Edits to an antibody Fv against a helix-turn-helix transcriptional regulator

The target is a helix-turn-helix transcriptional regulator from Ensifer, possibly just one domain of it.

Target sequence (residues written without a prefix): MTDAMENCGFMTALRAIEGKWKVDILCELGKAARRFGRLRQAMPAISEKMLAQQLRELEADGLVSRTTYPETPPKVVYSLTKRGAALNVAADALCKWGEEFGDDAGQVEARAVAVG

Starting Fv (heavy chain H: and light chain L:, each numbered sequentially): VH: DVQLQESGPSLVKPSQTLSLTCSVTGDSVSRGRWSWIRKFPGNRLEYMGYVNSKGKTYYNPSLKSRISITRDTSKNQYYLDLNSVTTEDTATYYCANSGLEYWGQGTLVTVSA VL: DIVLTQSPATLSVTPGNSVSLSCRASQSIGYYLHWYQQKSHESPRLLIKFAFLSESGIPSRFSGSGSGTDFTLSINSVETEDFGMYFCQQSPSDNPTFGGGTKLEIK

In silico complex, binder last:
């Protein structure tokens, strides 16, 4: 029983979104597929270097895909994968819990959600 | 749970402004996006626009010179104004939240002389 | 603009049988496709988001599949309360668009 809690799917999900920025990135991509600059505008406190690193990690974890369209100049768009979309919906439920029952409810800007 | 309800006139004369109110309970219009959608006779749905948490708006280009979406956070309401209506604006008007997850009941607005 | 083409326009079915409704996007939209049901005199009801994720409270007989440009809503063992209009909607841009709908009616 104790080991099940340490290796449960809940802990797997938490590790996937661990850190300051990944939930915010997934939340933005839940609204629409986005170019890098648009993600920076949505998250003005993140540095360009940090955003690039977070996107690489999310891509490596199979949560975000990067697509290059053959335009002039080339258009690079980030979007949720199937796994990323599923995780984003689950994260929305946690965000709503924090907004309603968290210690500083009403003081923290509400997380934007993909559909709700 | 989030609930939305449209209110306003059911009959508007051509060239007048169509004005609708959406009353929201279970959430705050100060968070997220708050949308207007309409359904024409013949079942065609058209996304009209939204107002967001910062008071910024997006309008469907087909409506951009005629549409205004505003909000009143103290009343927890947001509004649609559609100017210079014609009979082609006859439709059922819906308000909806950010993800179009929760919709109002809809209100039929007929534009006729 | 992203155009969504739904087919067939009308689908007649005997309750208990299964059906599939098609939505085709004019360009790839990944998984950013959502399905709605609208019964007579009701507002639209979200069924499936992100092509395959069932909304809370939706009967398990509804499922979605597809990605990119081709999407399917499946209804296994259609019940009498399932008759009505079905719409797909895309969200990869800030200008959402809807398909023209499929009417599901009793045979």
């Amino acid at each position: 029983m104790t080991d099940a809690m340490e290796n449960c799917g809940f802990m797997t999900a938490l590790r996937a979104i661990e850190g300051k920025w990944k939930v915010d990135i997934l939340c933005e991509l839940g609204k629409a597929a986005r170019r890098f600059g648009r993600l920076r505008q949505a998250m003005p406190a993140i540095s360009e270097k940090m955003l690039a690193q977070q996107l690489r990690e999310l891509e490596a974890d199979g949560l975000v895909s990067r697509t290059t369209y053959p335009e002039t100049p080339p258009k690079v768009v980030y979007s949720l994968t199937k796994r990323g979309a599923a995780l984003n919906v689950a994260a929305d439920a946690l965000c709503k819990w924090g907004e309603e029952f968290g210690d500083d409810a009403g003081q923290v800007e509400a997380r934007a959600v993909a559909v709700g | 749970d989030v609930q939305l309800q449209e209110s306003g006139p059911s009959l508007v004369k051509p060239s007048q402004t169509l004005s609708l109110t959406c009353s929201v309970t279970g959430d705050s219009v100060s968070r997220g996006r708050w949308s207007w959608i309409r359904k024409f006779p013949g079942n065609r749905l058209e996304y009209m626009g939204y107002v967001n948490s910062k008071g910024k708006t997006y309008y469907n280009p087909s409506l951009k010179s005629r549409i205004s979406i505003t909000r009143d956070t103290s009343k927890n309401q947001y509004y649609l104004d559609l100017n210079s209506v014609t009979t082609e604006d006859t439709a059922t008007y819906y308000c909806a939240n950010s993800g179009l997850e929760y919709w109002g009941q809809g209100t039929l607005v007929t534009v006729s002389a | 603009d992203i155009v969504l083409t739904q087919s067939p326009a009308t689908l007649s079915v005997t309750p208990g049988n299964s059906v599939s409704l098609s939505c085709r996007a004019s360009q790839s939209i990944g998984y950013y496709l959502h399905w709605y049901q609208q019964k007579s005199h009701e507002s639209p009801r979200l069924l499936i988001k992100f092509a395959f994720l069932s909304e809370s409270g939706i009967p398990s007989r509804f499922s979605g599949s597809g990605s990119g440009t081709d999407f399917t809503l499946s209804i296994n063992s259609v019940e009498t309360e399932d008759f009505g209009m079905y719409f797909c909607q895309q969200s990869p841009s800030d200008n959402p668009t809807f398909g023209g709908g499929t009417k599901l009616e009793i045979k």

All structures and binding effects described here come from computation, and none has been measured.

1. With L:K49F in place, the binder is predicted to bind the target less well than its parent, the best design so far, which here is the starting Fv. L:K49 is a framework residue just before CDR-L2, and it only grazes target V89. Phenylalanine packs against that valine, as one would expect of a nonpolar ring. However, L:F50 and L:L53 both lose their own packing on V89, and H:R33 no longer lies near the like charge of target R38. The new ring seems to displace its neighbours, so an added hydrophobic contact has to be weighed against the ones it disturbs.

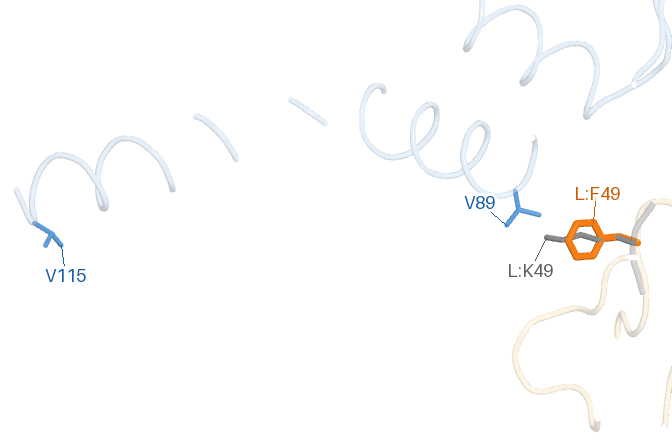
The L:K49F edit near target V89 and V115, with the old side chain in gray, the new one in orange and target residues in blue. In every panel, a dashed line is a polar contact in that particular model; a bond that most other predictions lack is treated as absent in the text.

2. The H:E101W variant is expected to bind the target less avidly than the parent. In CDR-H3, H:E101 forms a salt bridge with K96, which sits on a target helix. Tryptophan has no negative charge to offer the lysine, and despite its size it finds no lasting contact with the target. Elsewhere, L:P92 gains a backbone-to-backbone hydrogen bond with target A33, but this apparently does not make up for the lost ion pair.

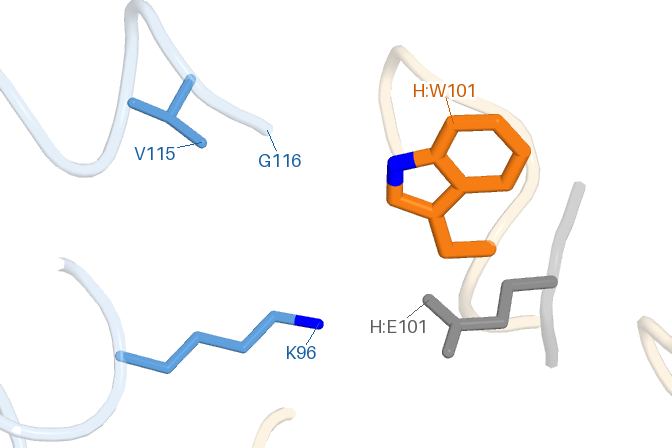
The H:E101W edit with target K96, V115 and G116.

3. On this prediction, L:Y31R would make binding much weaker. The parent's tyrosine, in CDR-L1, packs on target T81 and K82, where a loop runs into a helix. With arginine there, the binder cannot be placed on the target with confidence, so there are no reliable new contacts to compare. A flat ring can lie along the carbon chain of a lysine, and losing that surface is a plausible cause. A positive charge beside K82 may add to the cost.

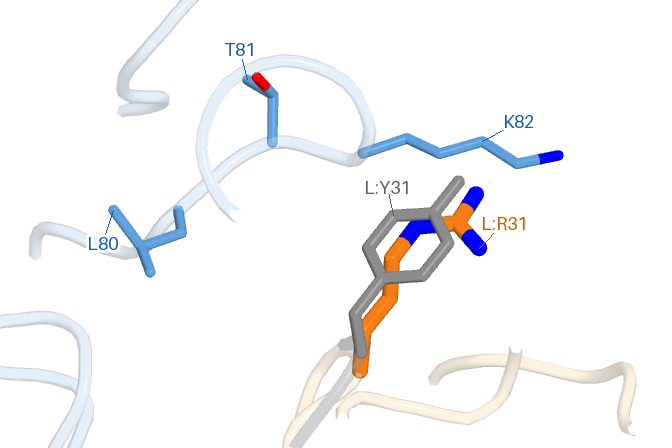
The L:Y31R edit with target L80, T81 and K82.

4. Carrying L:F52I, the Fv is modelled as a poorer binder than the parent. L:F52 belongs to CDR-L2 and also rests against target K82. Isoleucine still packs on that lysine, so the identity of the contact does not explain the drop. One possibility is that a short, branched side chain covers the lysine less well than the broad face of a phenyl ring does.

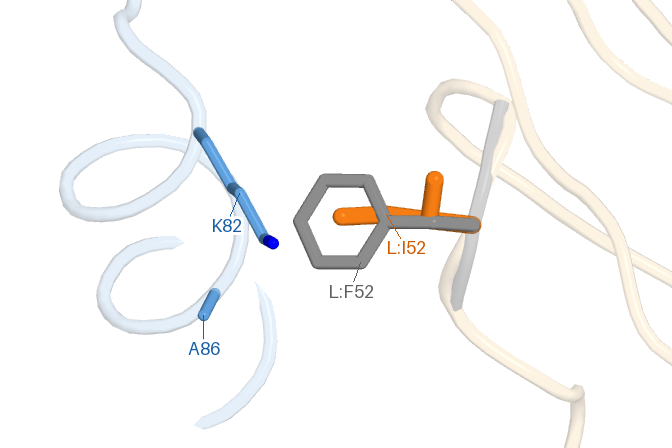
The L:F52I edit with target K82 and A86.

5. The L:F52D mutant is predicted to bind far less avidly than the parent. An aspartate near target K82 might look like the makings of a salt bridge, but the phenylalanine's packing gives way to a complex with no dependable geometry. Aspartate is short, offers little nonpolar surface and is costly to strip of water. The result suggests that an opposite charge is no substitute for the ring at this position.

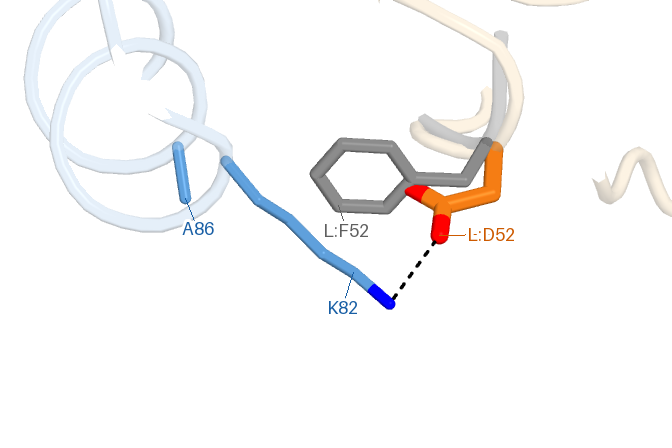
The L:F52D edit with target K82 and A86.

6. By this calculation, L:Y32T would weaken binding greatly. L:Y32, in CDR-L1, does two jobs in the parent. It hydrogen bonds to the target backbone at L29 and L80, and it packs on target A32, S79 and L80. The threonine mutant yields no trustworthy binding arrangement. Threonine keeps a hydroxyl but holds it close to its own main chain, so it probably can neither reach the same backbone groups nor fill the space left by the ring.

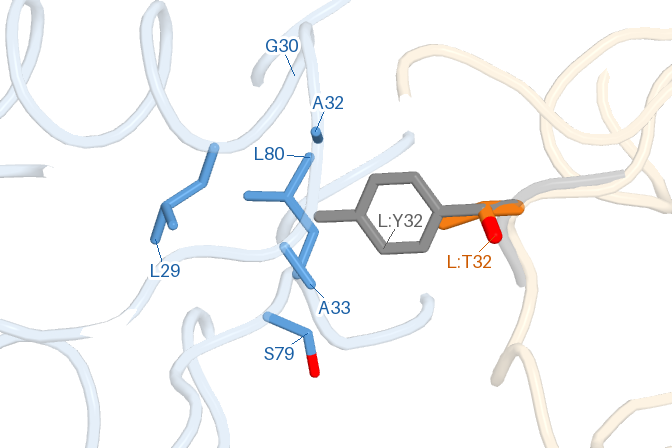
The L:Y32T edit, laid onto the parent's pose, with target L29, G30, A32, A33, S79 and L80.

7. With L:Y32R in place, the binder is expected to hold the target far more weakly. Arginine has the reach that threonine lacks, and it can donate hydrogen bonds, yet the model again fails to settle on a placement. Length alone is evidently not enough. A flexible, charged side chain is likely a poor replacement for a rigid ring that packs on target A32, S79 and L80 while presenting a neutral hydroxyl to the backbone.

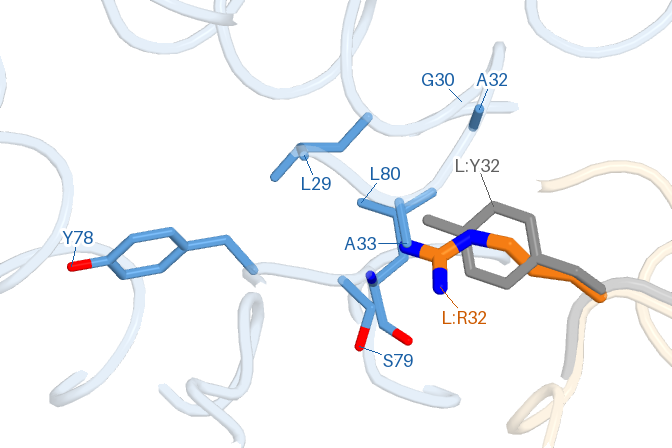
The L:Y32R edit, laid onto the parent's pose, with target L29, G30, A32, A33, Y78, S79 and L80.

8. The L:F52Q variant is predicted to bind the target less avidly than the parent. Glutamine keeps the packing on target K82 and adds a hydrogen bond to it, so on paper it makes the richer contact. A hydrogen bond to a lysine often earns little, however, because water satisfies both partners in the unbound state. Here it seems to be worth less than the aromatic surface given up.

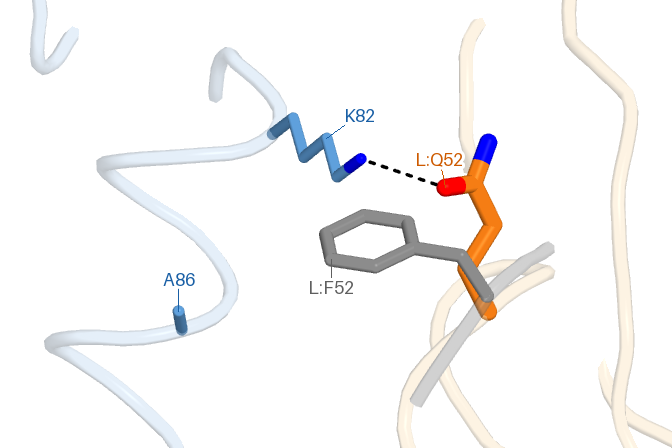
The L:F52Q edit with target K82 and A86.

9. On this prediction, L:Y32Q would leave binding far weaker. Glutamine is neutral and can both donate and accept hydrogen bonds, but the complex is once more too uncertain to show any in place of the tyrosine's. Small polar, long charged and neutral amide side chains have now all fared badly here. The inference is that this site needs ring packing and a precisely positioned polar group together, although these mutants cannot separate the two roles.

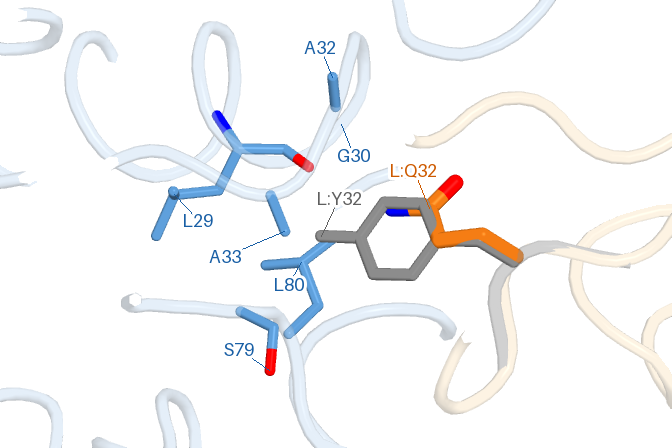
The L:Y32Q edit, laid onto the parent's pose, with target L29, G30, A32, A33, S79 and L80.

10. With L:P96L, the binder is predicted to bind the target better than the parent. Position 96 lies in CDR-L3, and neither proline nor leucine makes steady contact with the target. The difference appears nearby, where L:P92 gains a backbone-to-backbone hydrogen bond with target A33. Proline restricts the shape of a loop, so replacing it may let CDR-L3 sit more favorably. The same bond appeared in mutant 2, but here it comes without the loss of a salt bridge. L:P96L is carried forward, and this mutant becomes the parent.

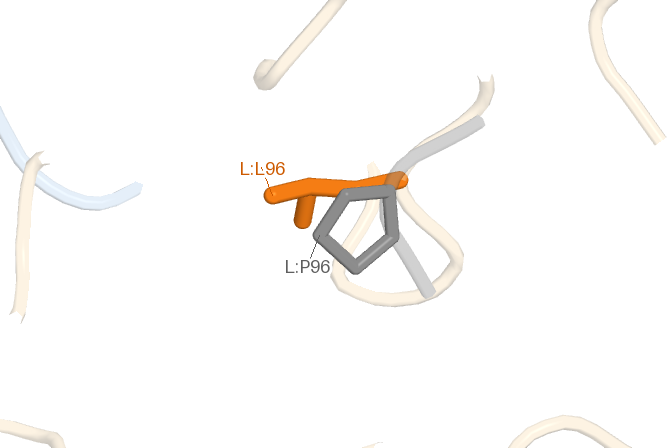
The L:P96L edit, with no target residue close enough to be drawn.

11. The L:D94S variant is expected to bind much less avidly than the new parent. L:D94, in CDR-L3, forms salt bridges with two target arginines, R34 in a loop and R38 in a helix. Serine makes neither bridge and merely brushes R34. It is still small and polar, which points to the carboxylate as the feature that matters. H:R33 also lies near this positive patch, so the aspartate may help offset the repulsion between like charges.

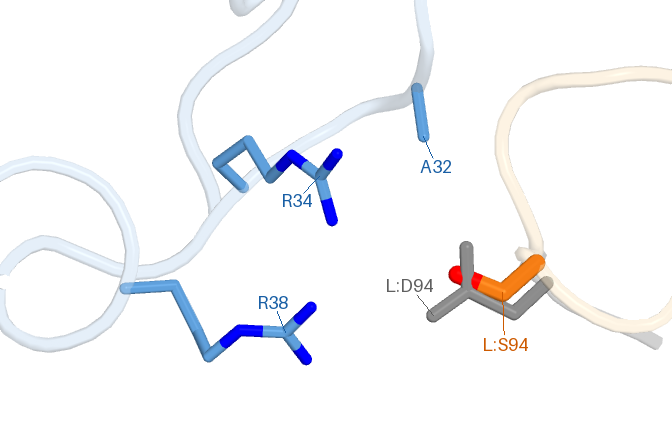
The L:D94S edit with target A32, R34 and R38.

12. According to the prediction, L:Y31D would make binding much weaker. The tyrosine's packing on target T81 and K82 is given up, and no well-defined complex emerges. Compare mutant 3, where this position received the opposite charge with a similar result. Repulsion from K82 cannot account for both, and the simpler reading is that both miss the ring. As at L:F52, an acid placed near this lysine fails to replace an aromatic residue.

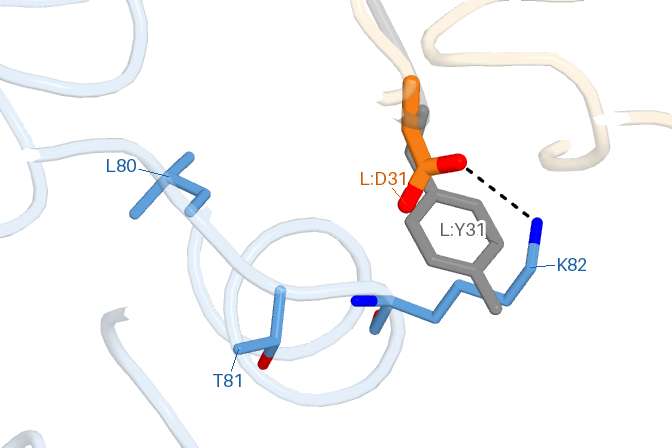
The L:Y31D edit with target L80, T81 and K82.

13. With L:F52L in place, the binder is modelled as binding far worse than the parent. Leucine packs on target K82, just as phenylalanine does, and the contacts do not explain so large a fall. Isoleucine cost less, though it was tried in the earlier parent, so the two are not strictly comparable. Taken together, the edits at this position suggest that being hydrophobic is insufficient and that the flat shape of the ring matters.

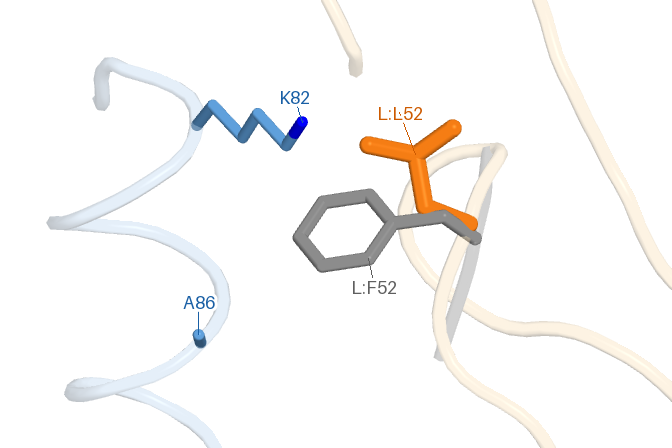
The L:F52L edit with target K82 and A86.

14. The L:F50V mutant is predicted to bind the target far less avidly than the parent. L:F50, in CDR-L2, packs on target G30, L80, A85 and V89. Glycine and alanine leave room on a protein surface, and a large ring can occupy it while touching the neighbouring leucine and valine. With valine at position 50, the binder's placement becomes uncertain. This side chain is equally nonpolar in character but probably too small to span the patch.

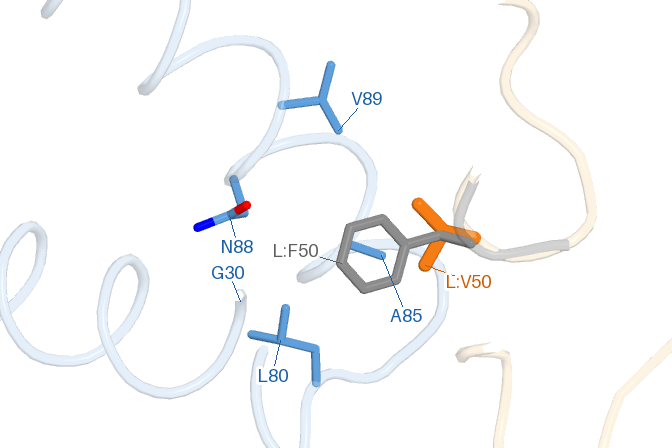
The L:F50V edit, laid onto the parent's pose, with target G30, L80, A85, N88 and V89.

15. On this prediction, L:P92V would make binding stronger. Valine retains the hydrogen bond between this CDR-L3 position and target A33, which involves only backbone atoms. In addition, L:Y32 now packs on A33, while H:R33 comes near the like charge of target K31, a change that would not be expected to help. Removing a second proline may allow the light-chain loops to fit more closely around A33, with the benefit arriving through a neighbour. L:P92V is kept alongside L:P96L in the new parent.

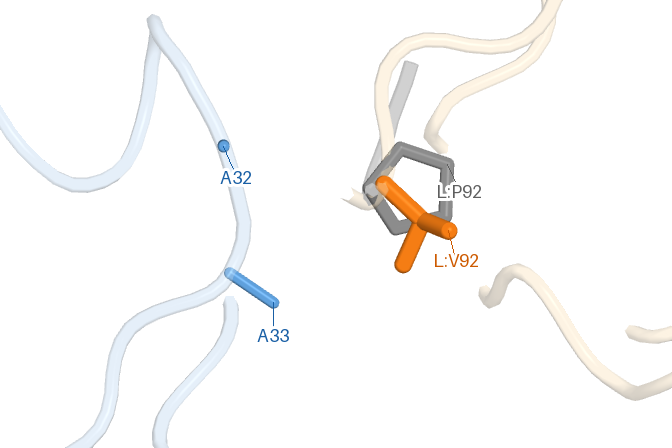
The L:P92V edit with target A32 and A33.

16. With L:Y31R made in this parent, the binder is predicted to bind the target much worse. Unlike in mutant 3, the new contacts can be read. Arginine still packs on target K82 but loses the tyrosine's contact with T81, and the adjacent L:Y32 stops packing on target L80. The ring at position 31 thus appears both to make its own contacts and to support its neighbour. The CDR-L3 edits do not make it dispensable.

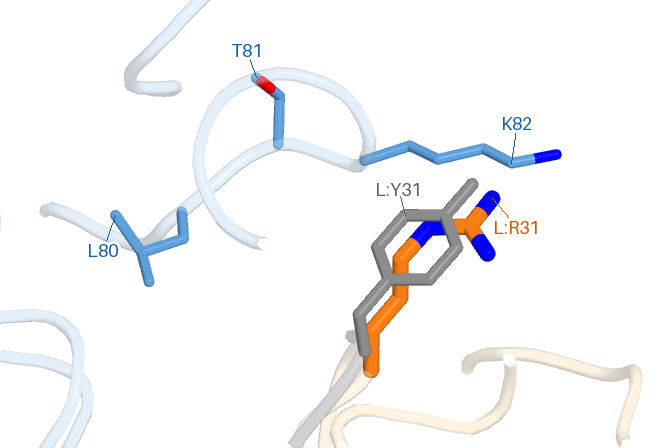
The L:Y31R edit with target L80, T81 and K82.

The best design overall is mutant 15, which carries L:P96L and L:P92V. Its interface is modelled with confidence, and it is predicted to bind far better than the starting Fv.

Final sequence: VH: DVQLQESGPSLVKPSQTLSLTCSVTGDSVSRGRWSWIRKFPGNRLEYMGYVNSKGKTYYNPSLKSRISITRDTSKNQYYLDLNSVTTEDTATYYCANSGLEYWGQGTLVTVSA VL: DIVLTQSPATLSVTPGNSVSLSCRASQSIGYYLHWYQQKSHESPRLLIKFAFLSESGIPSRFSGSGSGTDFTLSINSVETEDFGMYFCQQSVSDNLTFGGGTKLEIK

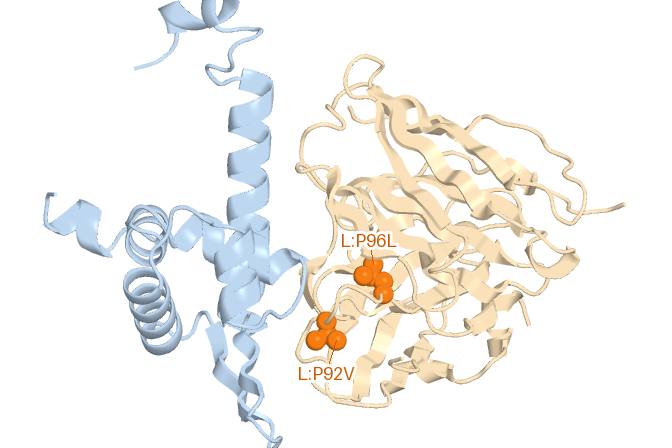
The whole final complex, with the target in pale blue, the binder in pale orange and the side chains that differ from the start as orange spheres.

For this target, the predictions favor an interface carried mainly by light-chain aromatic residues. They favor tyrosine at L:Y32, bonding to the target backbone at L29 and L80 while packing on A32, A33, S79 and L80. L:F50 supplies a large nonpolar ring for target G30, L80, A85 and V89, and L:L53, never itself edited, lies beside it on A85, A86 and V89. Target K82 is best met by the rings of L:Y31 and L:F52.

The predictions also favor two acids, L:D94 facing the target arginines and H:E101 facing K96. In the final model L:D94 bridges only to R34, and H:E101 keeps its bridge despite lying near target D92. That model also shows H:K54 bonding to the backbone of target Q41, and H:R33 packing on K31 close to several positive charges, though neither position was tested. In CDR-L3, valine at 92 and leucine at 96 are preferred to the original prolines, probably because they improve the fit at target A33. The changes to avoid are replacing the interface rings with aliphatic, polar or charged side chains, removing either acid, and crowding target V89 with a ring at L:K49.